The target is a bacterial acyltransferase, with this sequence: MHFKTTNEIIVKRKLGHVGKNVDVRPHVFLSGTKNIFISDNVTIRHECSINAPSGKDTKEGKVYIEDNVLIAQYVIITSNLHQFKNPNIPVSNQSETAKTVRIKKGAWIGARAIILPGVTIGENSIVGAGAVVTKDVPPMAIVGGVPAKLLKYRDSGELE

The starting minibinder is: SGDMEEILEKAEGMTLEELKEFIEEIIQLLAQEAEKLAESDDPEDSRERRQIIDYLIQIAVNLMDMEEEKKNQ

This is the structural model for those sequences.
Amino acid sequence: MHFKTTNEIIVKRKLGHVGKNVDVRPHVFLSGTKNIFISDNVTIRHECSINAPSGKDTKEGKVYIEDNVLIAQYVIITSNLHQFKNPNIPVSNQSETAKTVRIKKGAWIGARAIILPGVTIGENSIVGAGAVVTKDVPPMAIVGGVPAKLLKYRDSGELE
Amino acid sequence: SGDMEEILEKAEGMTLEELKEFIEEIIQLLAQEAEKLAESDDPEDSRERRQIIDYLIQIAVNLMDMEEEKKNQ
């Protein structure tokens, strides 16, 4: 409660949006918080990292975490891309090349998974622990592995 | 690191198949570093691994963009 309560106050002021019943556990690292949008009933477990661009003028590079998403520990989500060796851009602005990540409602992201820039995780899908997700995940899909591949689809009654 | 430019220059000379294999190697390294990060209880080690992971993500995305460009030629 101690660190969590203080972190919630600071994070709510800096996020692009934060909904109701959002639980961000201790040692979650957020950068580019104005480009991070968290909806309702979201849990983000410890040691997760969510990195969006710190600039203010891109329509790309947002991170959207929709309703009822659960993100397990040590998950890394990045929409930010760094530019290297461009001397005509101030260092503070060199990370503005970015690709939006969207984690759609009800998705469950397993521990230590890495979600690359530009990926959409479909509704009610499951990303297996340790997966590295390089491509969109269809709704209701269960993906896993490195790189993540479709394992199966959830059916009615499988995940009650 | 200035090594990013060298990596991308080497990748420009690769065939699509070679590039795909190189991308998969980077993705495997990402997974390995994520496992090491989760096992670390040293804050300095954790900080360094997050920097390595970020660098590998940047390499992977740049290579995947290059792969897409080669497919469209």

Every structure here, and the effect of every mutation, is computed rather than measured.

We begin by mutating the binder's Glu24 to Met, and predicted affinity falls sharply. Glu24, on helix 2, has no lasting contact with the target, yet the variant can no longer be placed reliably. The contacts do not explain this, and the starting design remains our template, the best design so far.

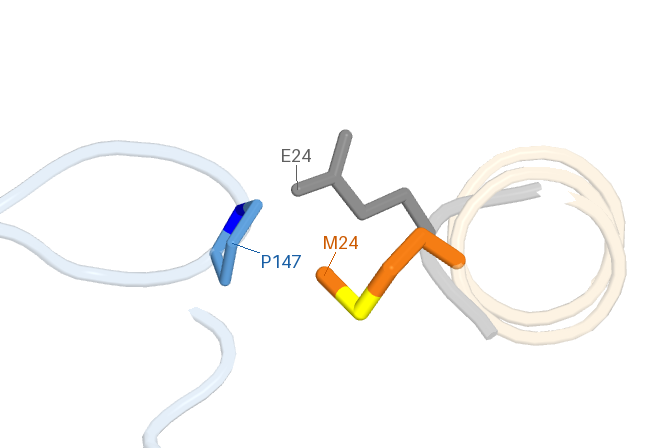
Glu24 to Met, overlaid on the template's pose near target Pro147, with the old side chain gray, the new one orange and target residues blue. Only one of the repeated predictions is pictured each time, with dashes for its possible hydrogen bonds; the description keeps to bonds found in a majority of the models.

Further along helix 2 we change Glu35 to Asp, and predicted binding is much weaker. Glu35 only grazes the target's Arg112, and with Asp the pose becomes uncertain. The charge is the same, so Asp's shorter reach or poorer fit to a helix may be responsible.

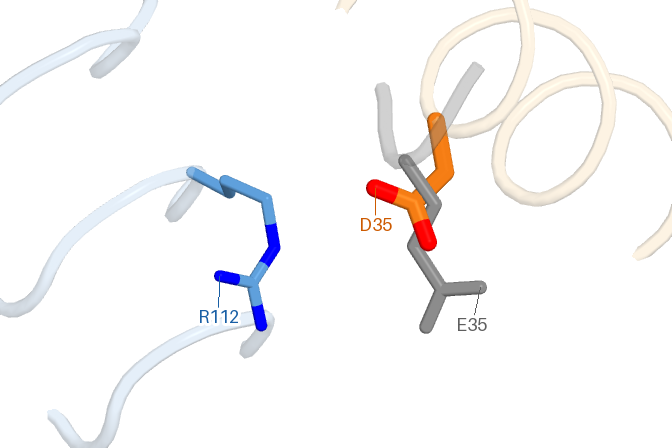
Glu35 to Asp, overlaid on the template's pose beside target Arg112.

Ile57 to Val, on helix 3, is predicted to be strongly deleterious. Ile57 nestles among the target's Thr78, Ile114, Leu116 and Pro117. Val keeps the other contacts but misses Ile114, and the binder's Ile27 also loses target Thr134. Val is just one carbon smaller, which suggests that this largely hydrophobic patch needs to be filled closely.

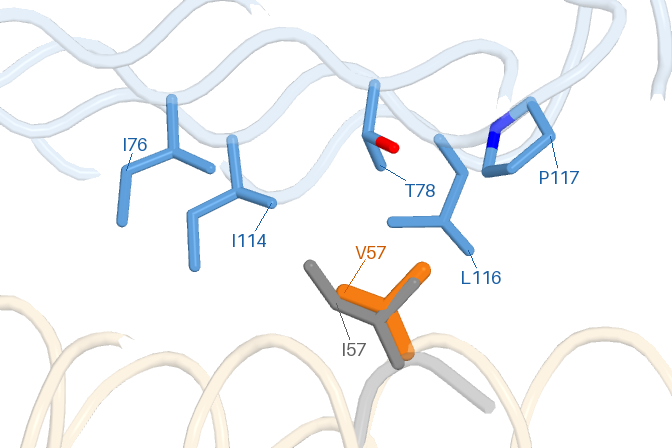
Ile57 to Val among target Ile76, Thr78, Ile114, Leu116 and Pro117.

With Arg50 to Phe, also on helix 3, predicted affinity falls. Arg50 lies against the target's Phe29, forms a salt bridge with Glu47 and hydrogen-bonds to its backbone. Phe trades all this for contact with Ser49 and Ile76. A ring with no charge or hydrogen-bond donor is apparently a poor substitute here.

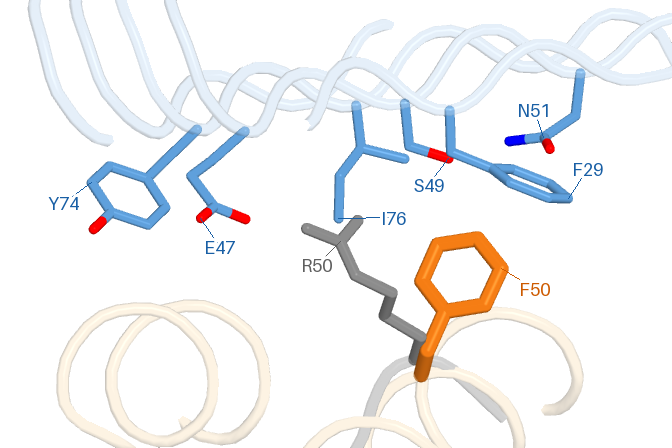
Arg50 to Phe near target Phe29, Glu47, Ser49 and Ile76.

The next variant combines Ala31 to Val, Asp54 to Glu, Ile57 to Lys and Val61 to Ala, and is predicted to weaken binding greatly. In the template, Ala31 touches target Val146, Asp54 hydrogen-bonds to His82, and Val61 meets Leu81, Lys99 and Pro117. The variant has no dependable pose. Burying a charge at position 57 is a natural suspect, but we cannot separate the mutations.

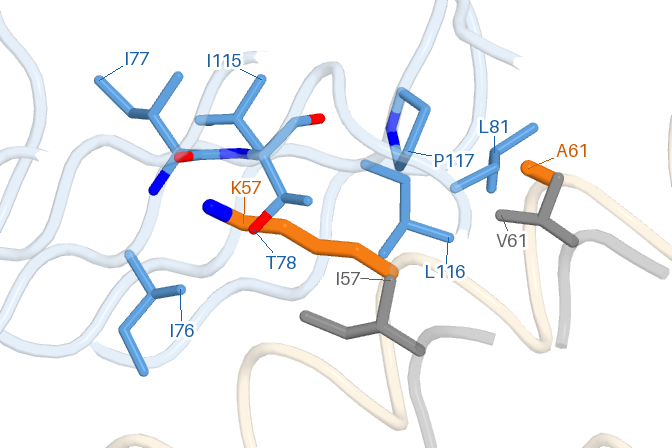
Ile57 to Lys and Val61 to Ala, overlaid on the template's pose near target Thr78, Leu81, Leu116 and Pro117.

Now we try Ala31 to Gly alone, and predicted affinity rises. Ala31 rests against the target's Val146, whereas Gly only brushes Val132 and Val146. The binder's Gln28 also loses its packing against Val146, while keeping a hydrogen bond to that backbone. Fewer contacts do not explain a gain, though removing the methyl group may let helix 2 settle more comfortably. This becomes the template.

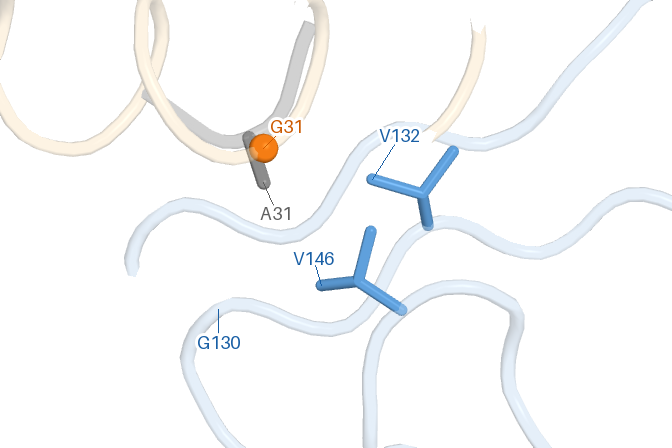
Ala31 to Gly beside target Gly130, Val132 and Val146.

Together, Glu24 to Asp, Gly31 back to Ala, Asp54 to Phe and Gln58 to Asn are predicted to be neutral. Glu24 now touches target Pro147, which Asp does not, and Ala31 regains Val146. Phe54 gives up the hydrogen bond to His82 but spreads across Asn51, Ile76, Thr78 and Gln83. Gln58 bonds to the backbone of Asn80 and His82 and lies along Leu81, His82 and Phe84, while Asn engages only Leu81. Gains and losses may cancel, and we keep the template.

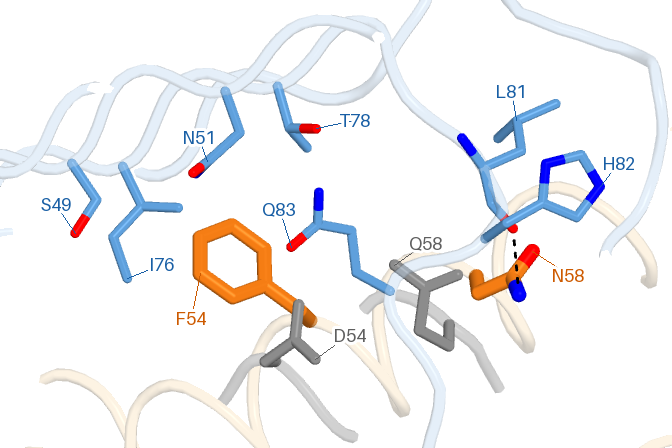
Gln58 to Asn and Asp54 to Phe near target Asn51, Ile76, Thr78, Leu81, His82 and Gln83.

When Leu30 on helix 2 goes to Ser, predicted binding is far weaker. Leu30 sits against the target's Ile114 and Val132, which the small, polar Ser hardly reaches. Nearby, the binder's Ile27 loses Val146 as Gln28 moves against it. The likely cost is leaving a hydrophobic surface poorly covered.

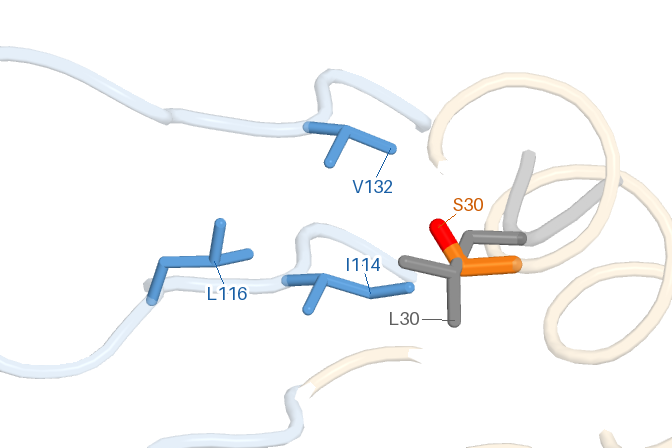
Leu30 to Ser facing target Ile114, Leu116 and Val132.

We next combine Met4 to Tyr, Glu24 to Leu, Gln28 to Arg and Leu37 to Phe, and predicted affinity drops steeply. On helix 1, position 4 leaves the target's Phe84 for Asn86. Leu24 keeps Pro147, Arg28 loses the hydrogen bond to Val146, and Phe37 adds Ile76 to its contact with Tyr74. The binder's Arg50 also shifts from Phe29 to Ser49. No single mutation can be blamed.

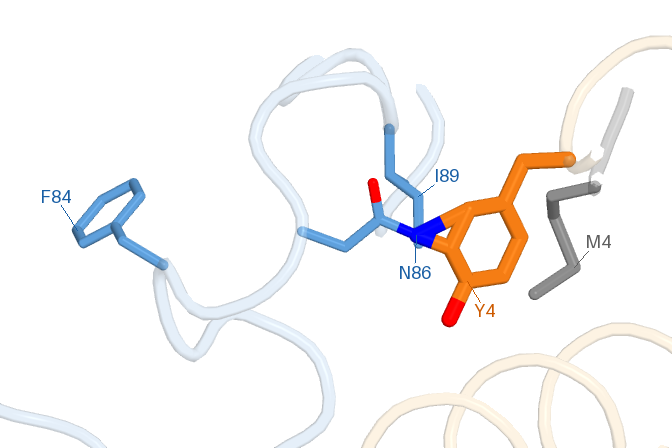
Met4 to Tyr near target Phe84, Asn86 and Ile89.

Ala60 to Met, on helix 3, is predicted to weaken binding severely. Ala60 makes only glancing contact with the target's Leu116, and with Met no trustworthy complex emerges. Perhaps there is no room for a long side chain, even a hydrophobic one.

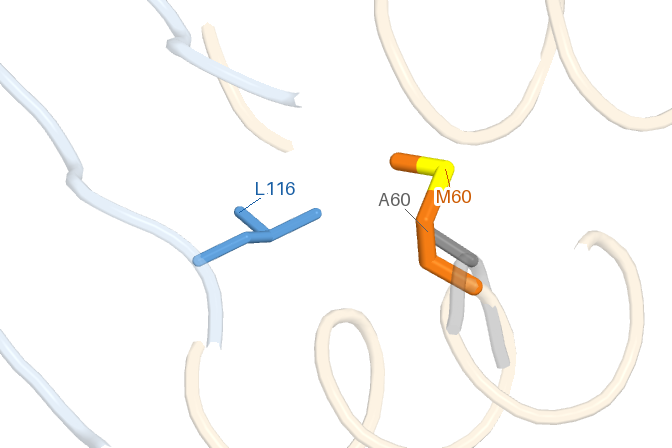
Ala60 to Met beside target Leu116.

A variant carrying Met4 to Leu, Ala34 to Gly, Ala38 to Pro and Val61 to Ala is predicted to be highly deleterious. In the template, Met4 meets target Phe84, Ala34 meets Ile114, Ala38 meets Tyr74 and Arg112, and Val61 lies by Leu81. The variant's position is unresolved. Gly and Pro could both destabilize helix 2, and Ala61 offers less surface, but their effects are entangled.

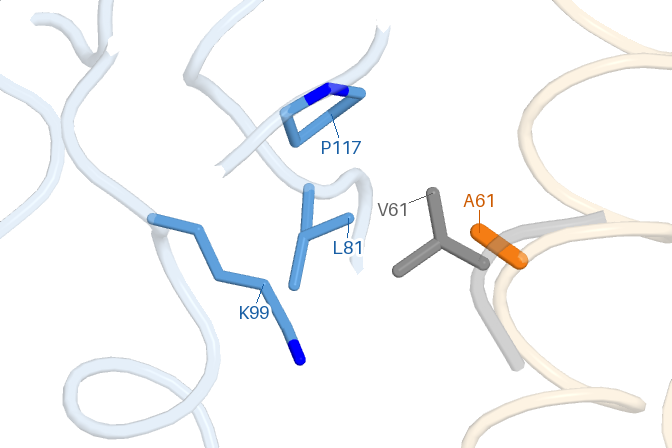
Val61 to Ala, overlaid on the template's pose near target Leu81, Lys99 and Pro117.

With Gln28 to Thr, predicted affinity is essentially unchanged. Thr loses the hydrogen bond to the backbone of target Val146 and only skims that residue, while the binder's Val61 picks up Leu116. The bond seems dispensable, or its loss is offset. The template keeps Gln28.

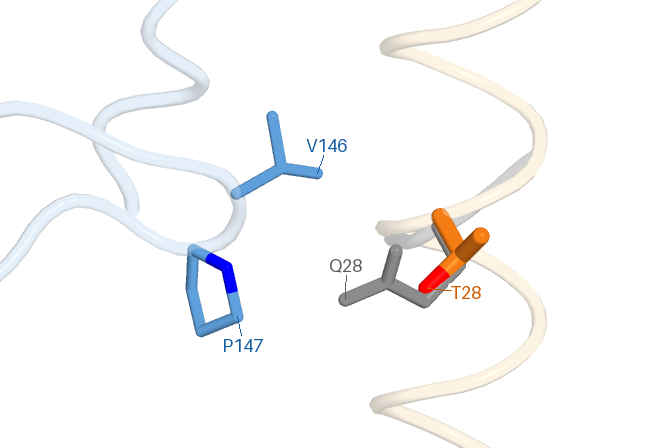
Gln28 to Thr beside target Val146 and Pro147.

Then come Met4 to Pro, Glu9 to Ala, Ser46 to Lys and Gln58 to Asn, which together are predicted to strengthen binding. Pro4 stays against the target's Phe84, now joined by the binder's Leu8, and position 9 remains off the interface. Ser46, on helix 3, has no regular partner, but Lys forms a salt bridge with target Glu47 and a hydrogen bond to Tyr74. Asn58 drops the bond to Asn80 but keeps the one to His82, along with contact with Leu81 and Phe84. Lys46 is a plausible source of the gain, although no variant isolates it. All four mutations enter the template.

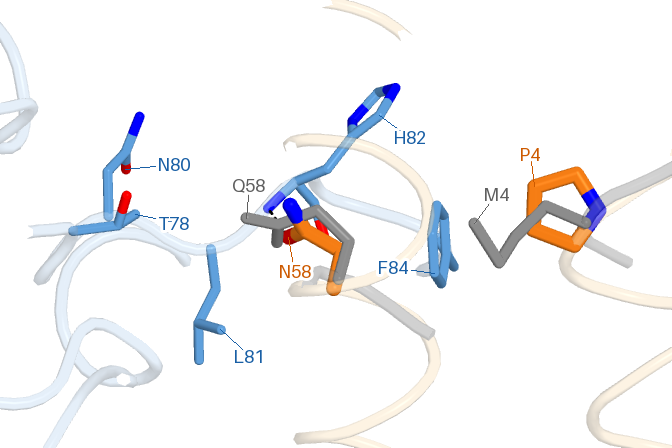
Gln58 to Asn and Met4 to Pro near target Asn80, Leu81, His82 and Phe84.

With Glu24 to Thr, Gln28 to Phe, Leu37 to Tyr and Asn58 to Asp, predicted binding is much weaker. Thr24 and Phe28 only brush target Pro147 and Val146 respectively, Tyr37 loses Tyr74, and Asp58 holds His82 and Phe84 but loses Leu81. The binder's Lys46 also lets go of Glu47 and Tyr74, while Arg50 swings from Phe29 toward Ser49, Asn51 and Ile76. The disturbance is too widespread to assign to one mutation.

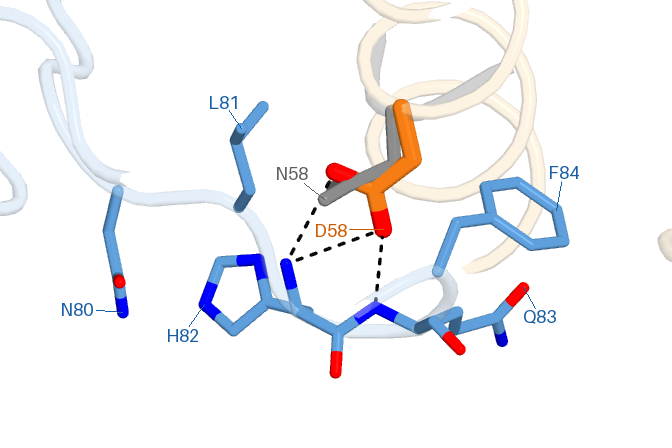
Asn58 to Asp near target Asn80, Leu81, His82 and Phe84.

Glu5 to Gln, on helix 1, is predicted to be neutral. Glu5 lightly touches the target's Phe84 and Lys85, and Gln grazes only Lys85. The negative charge appears to matter little despite the nearby lysine, and we keep Glu5.

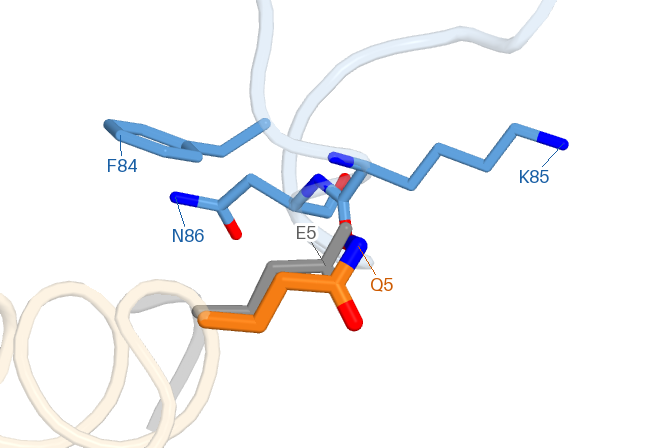
Glu5 to Gln near target Phe84, Lys85 and Asn86.

Changing Glu25 to Ala on helix 2 leaves predicted affinity about where it is. Neither side chain engages the target consistently, which fits the outcome, and the template stands.

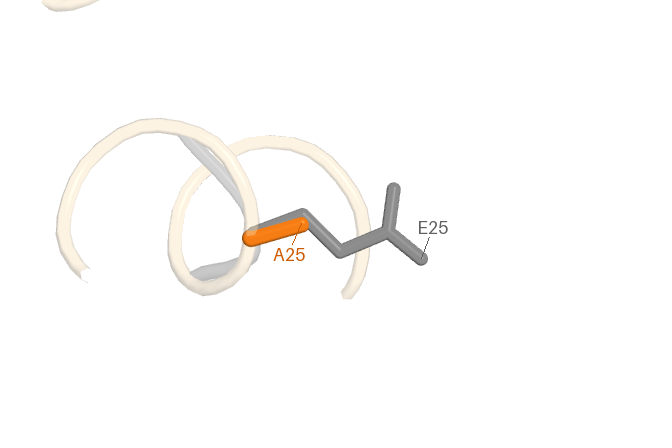
Glu25 to Ala, with no target residue close enough to be drawn.

The best design overall therefore carries Met4 to Pro, Glu9 to Ala, Ala31 to Gly, Ser46 to Lys and Gln58 to Asn. Its interface is modelled with confidence, and its predicted binding is much stronger than that of the starting design.

Its sequence is: SGDPEEILAKAEGMTLEELKEFIEEIIQLLGQEAEKLAESDDPEDKRERRQIIDYLINIAVNLMDMEEEKKNQ

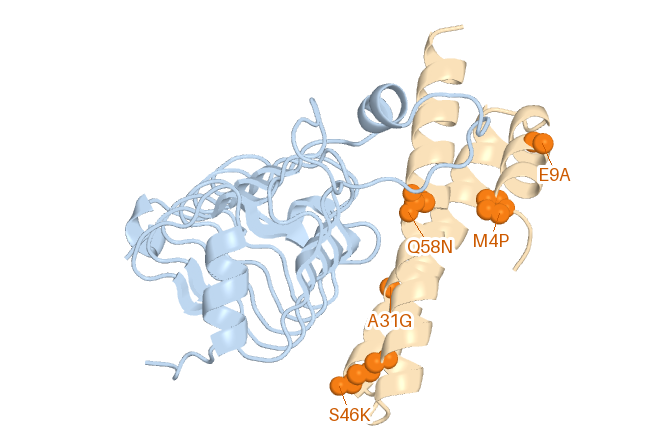
The final complex, with the target pale blue, the binder pale orange and the side chains that differ from the start as orange spheres.

So what does this target want? The predictions favor full-sized aliphatic side chains over its hydrophobic patch at Ile114, Leu116, Pro117 and Val132. The binder's Leu30 and Ile57 have the clearest support, with Ile27, Val61 and Met64 extending the coverage. Beside them, small residues do better: Gly at 31 and Ala at 60.

Around that patch, the predictions favor positive charge facing target Glu47, from Arg50 and probably Lys46. The best design also uses an amide at 58 to reach the backbone of target His82, pairs Asp65 with Lys99, and surrounds Phe84 with Pro4, Leu8, Ile59 and Asn62, though none of these is tested alone. Binder positions 5, 25 and 28 tolerate the single mutations tried.

The predictions argue against shrinking Leu30 or Ile57, enlarging Ala60, or replacing Arg50 with an uncharged ring. They also favor keeping Glu24 and Glu35, a reminder that a residue with little visible contact is not always free to change.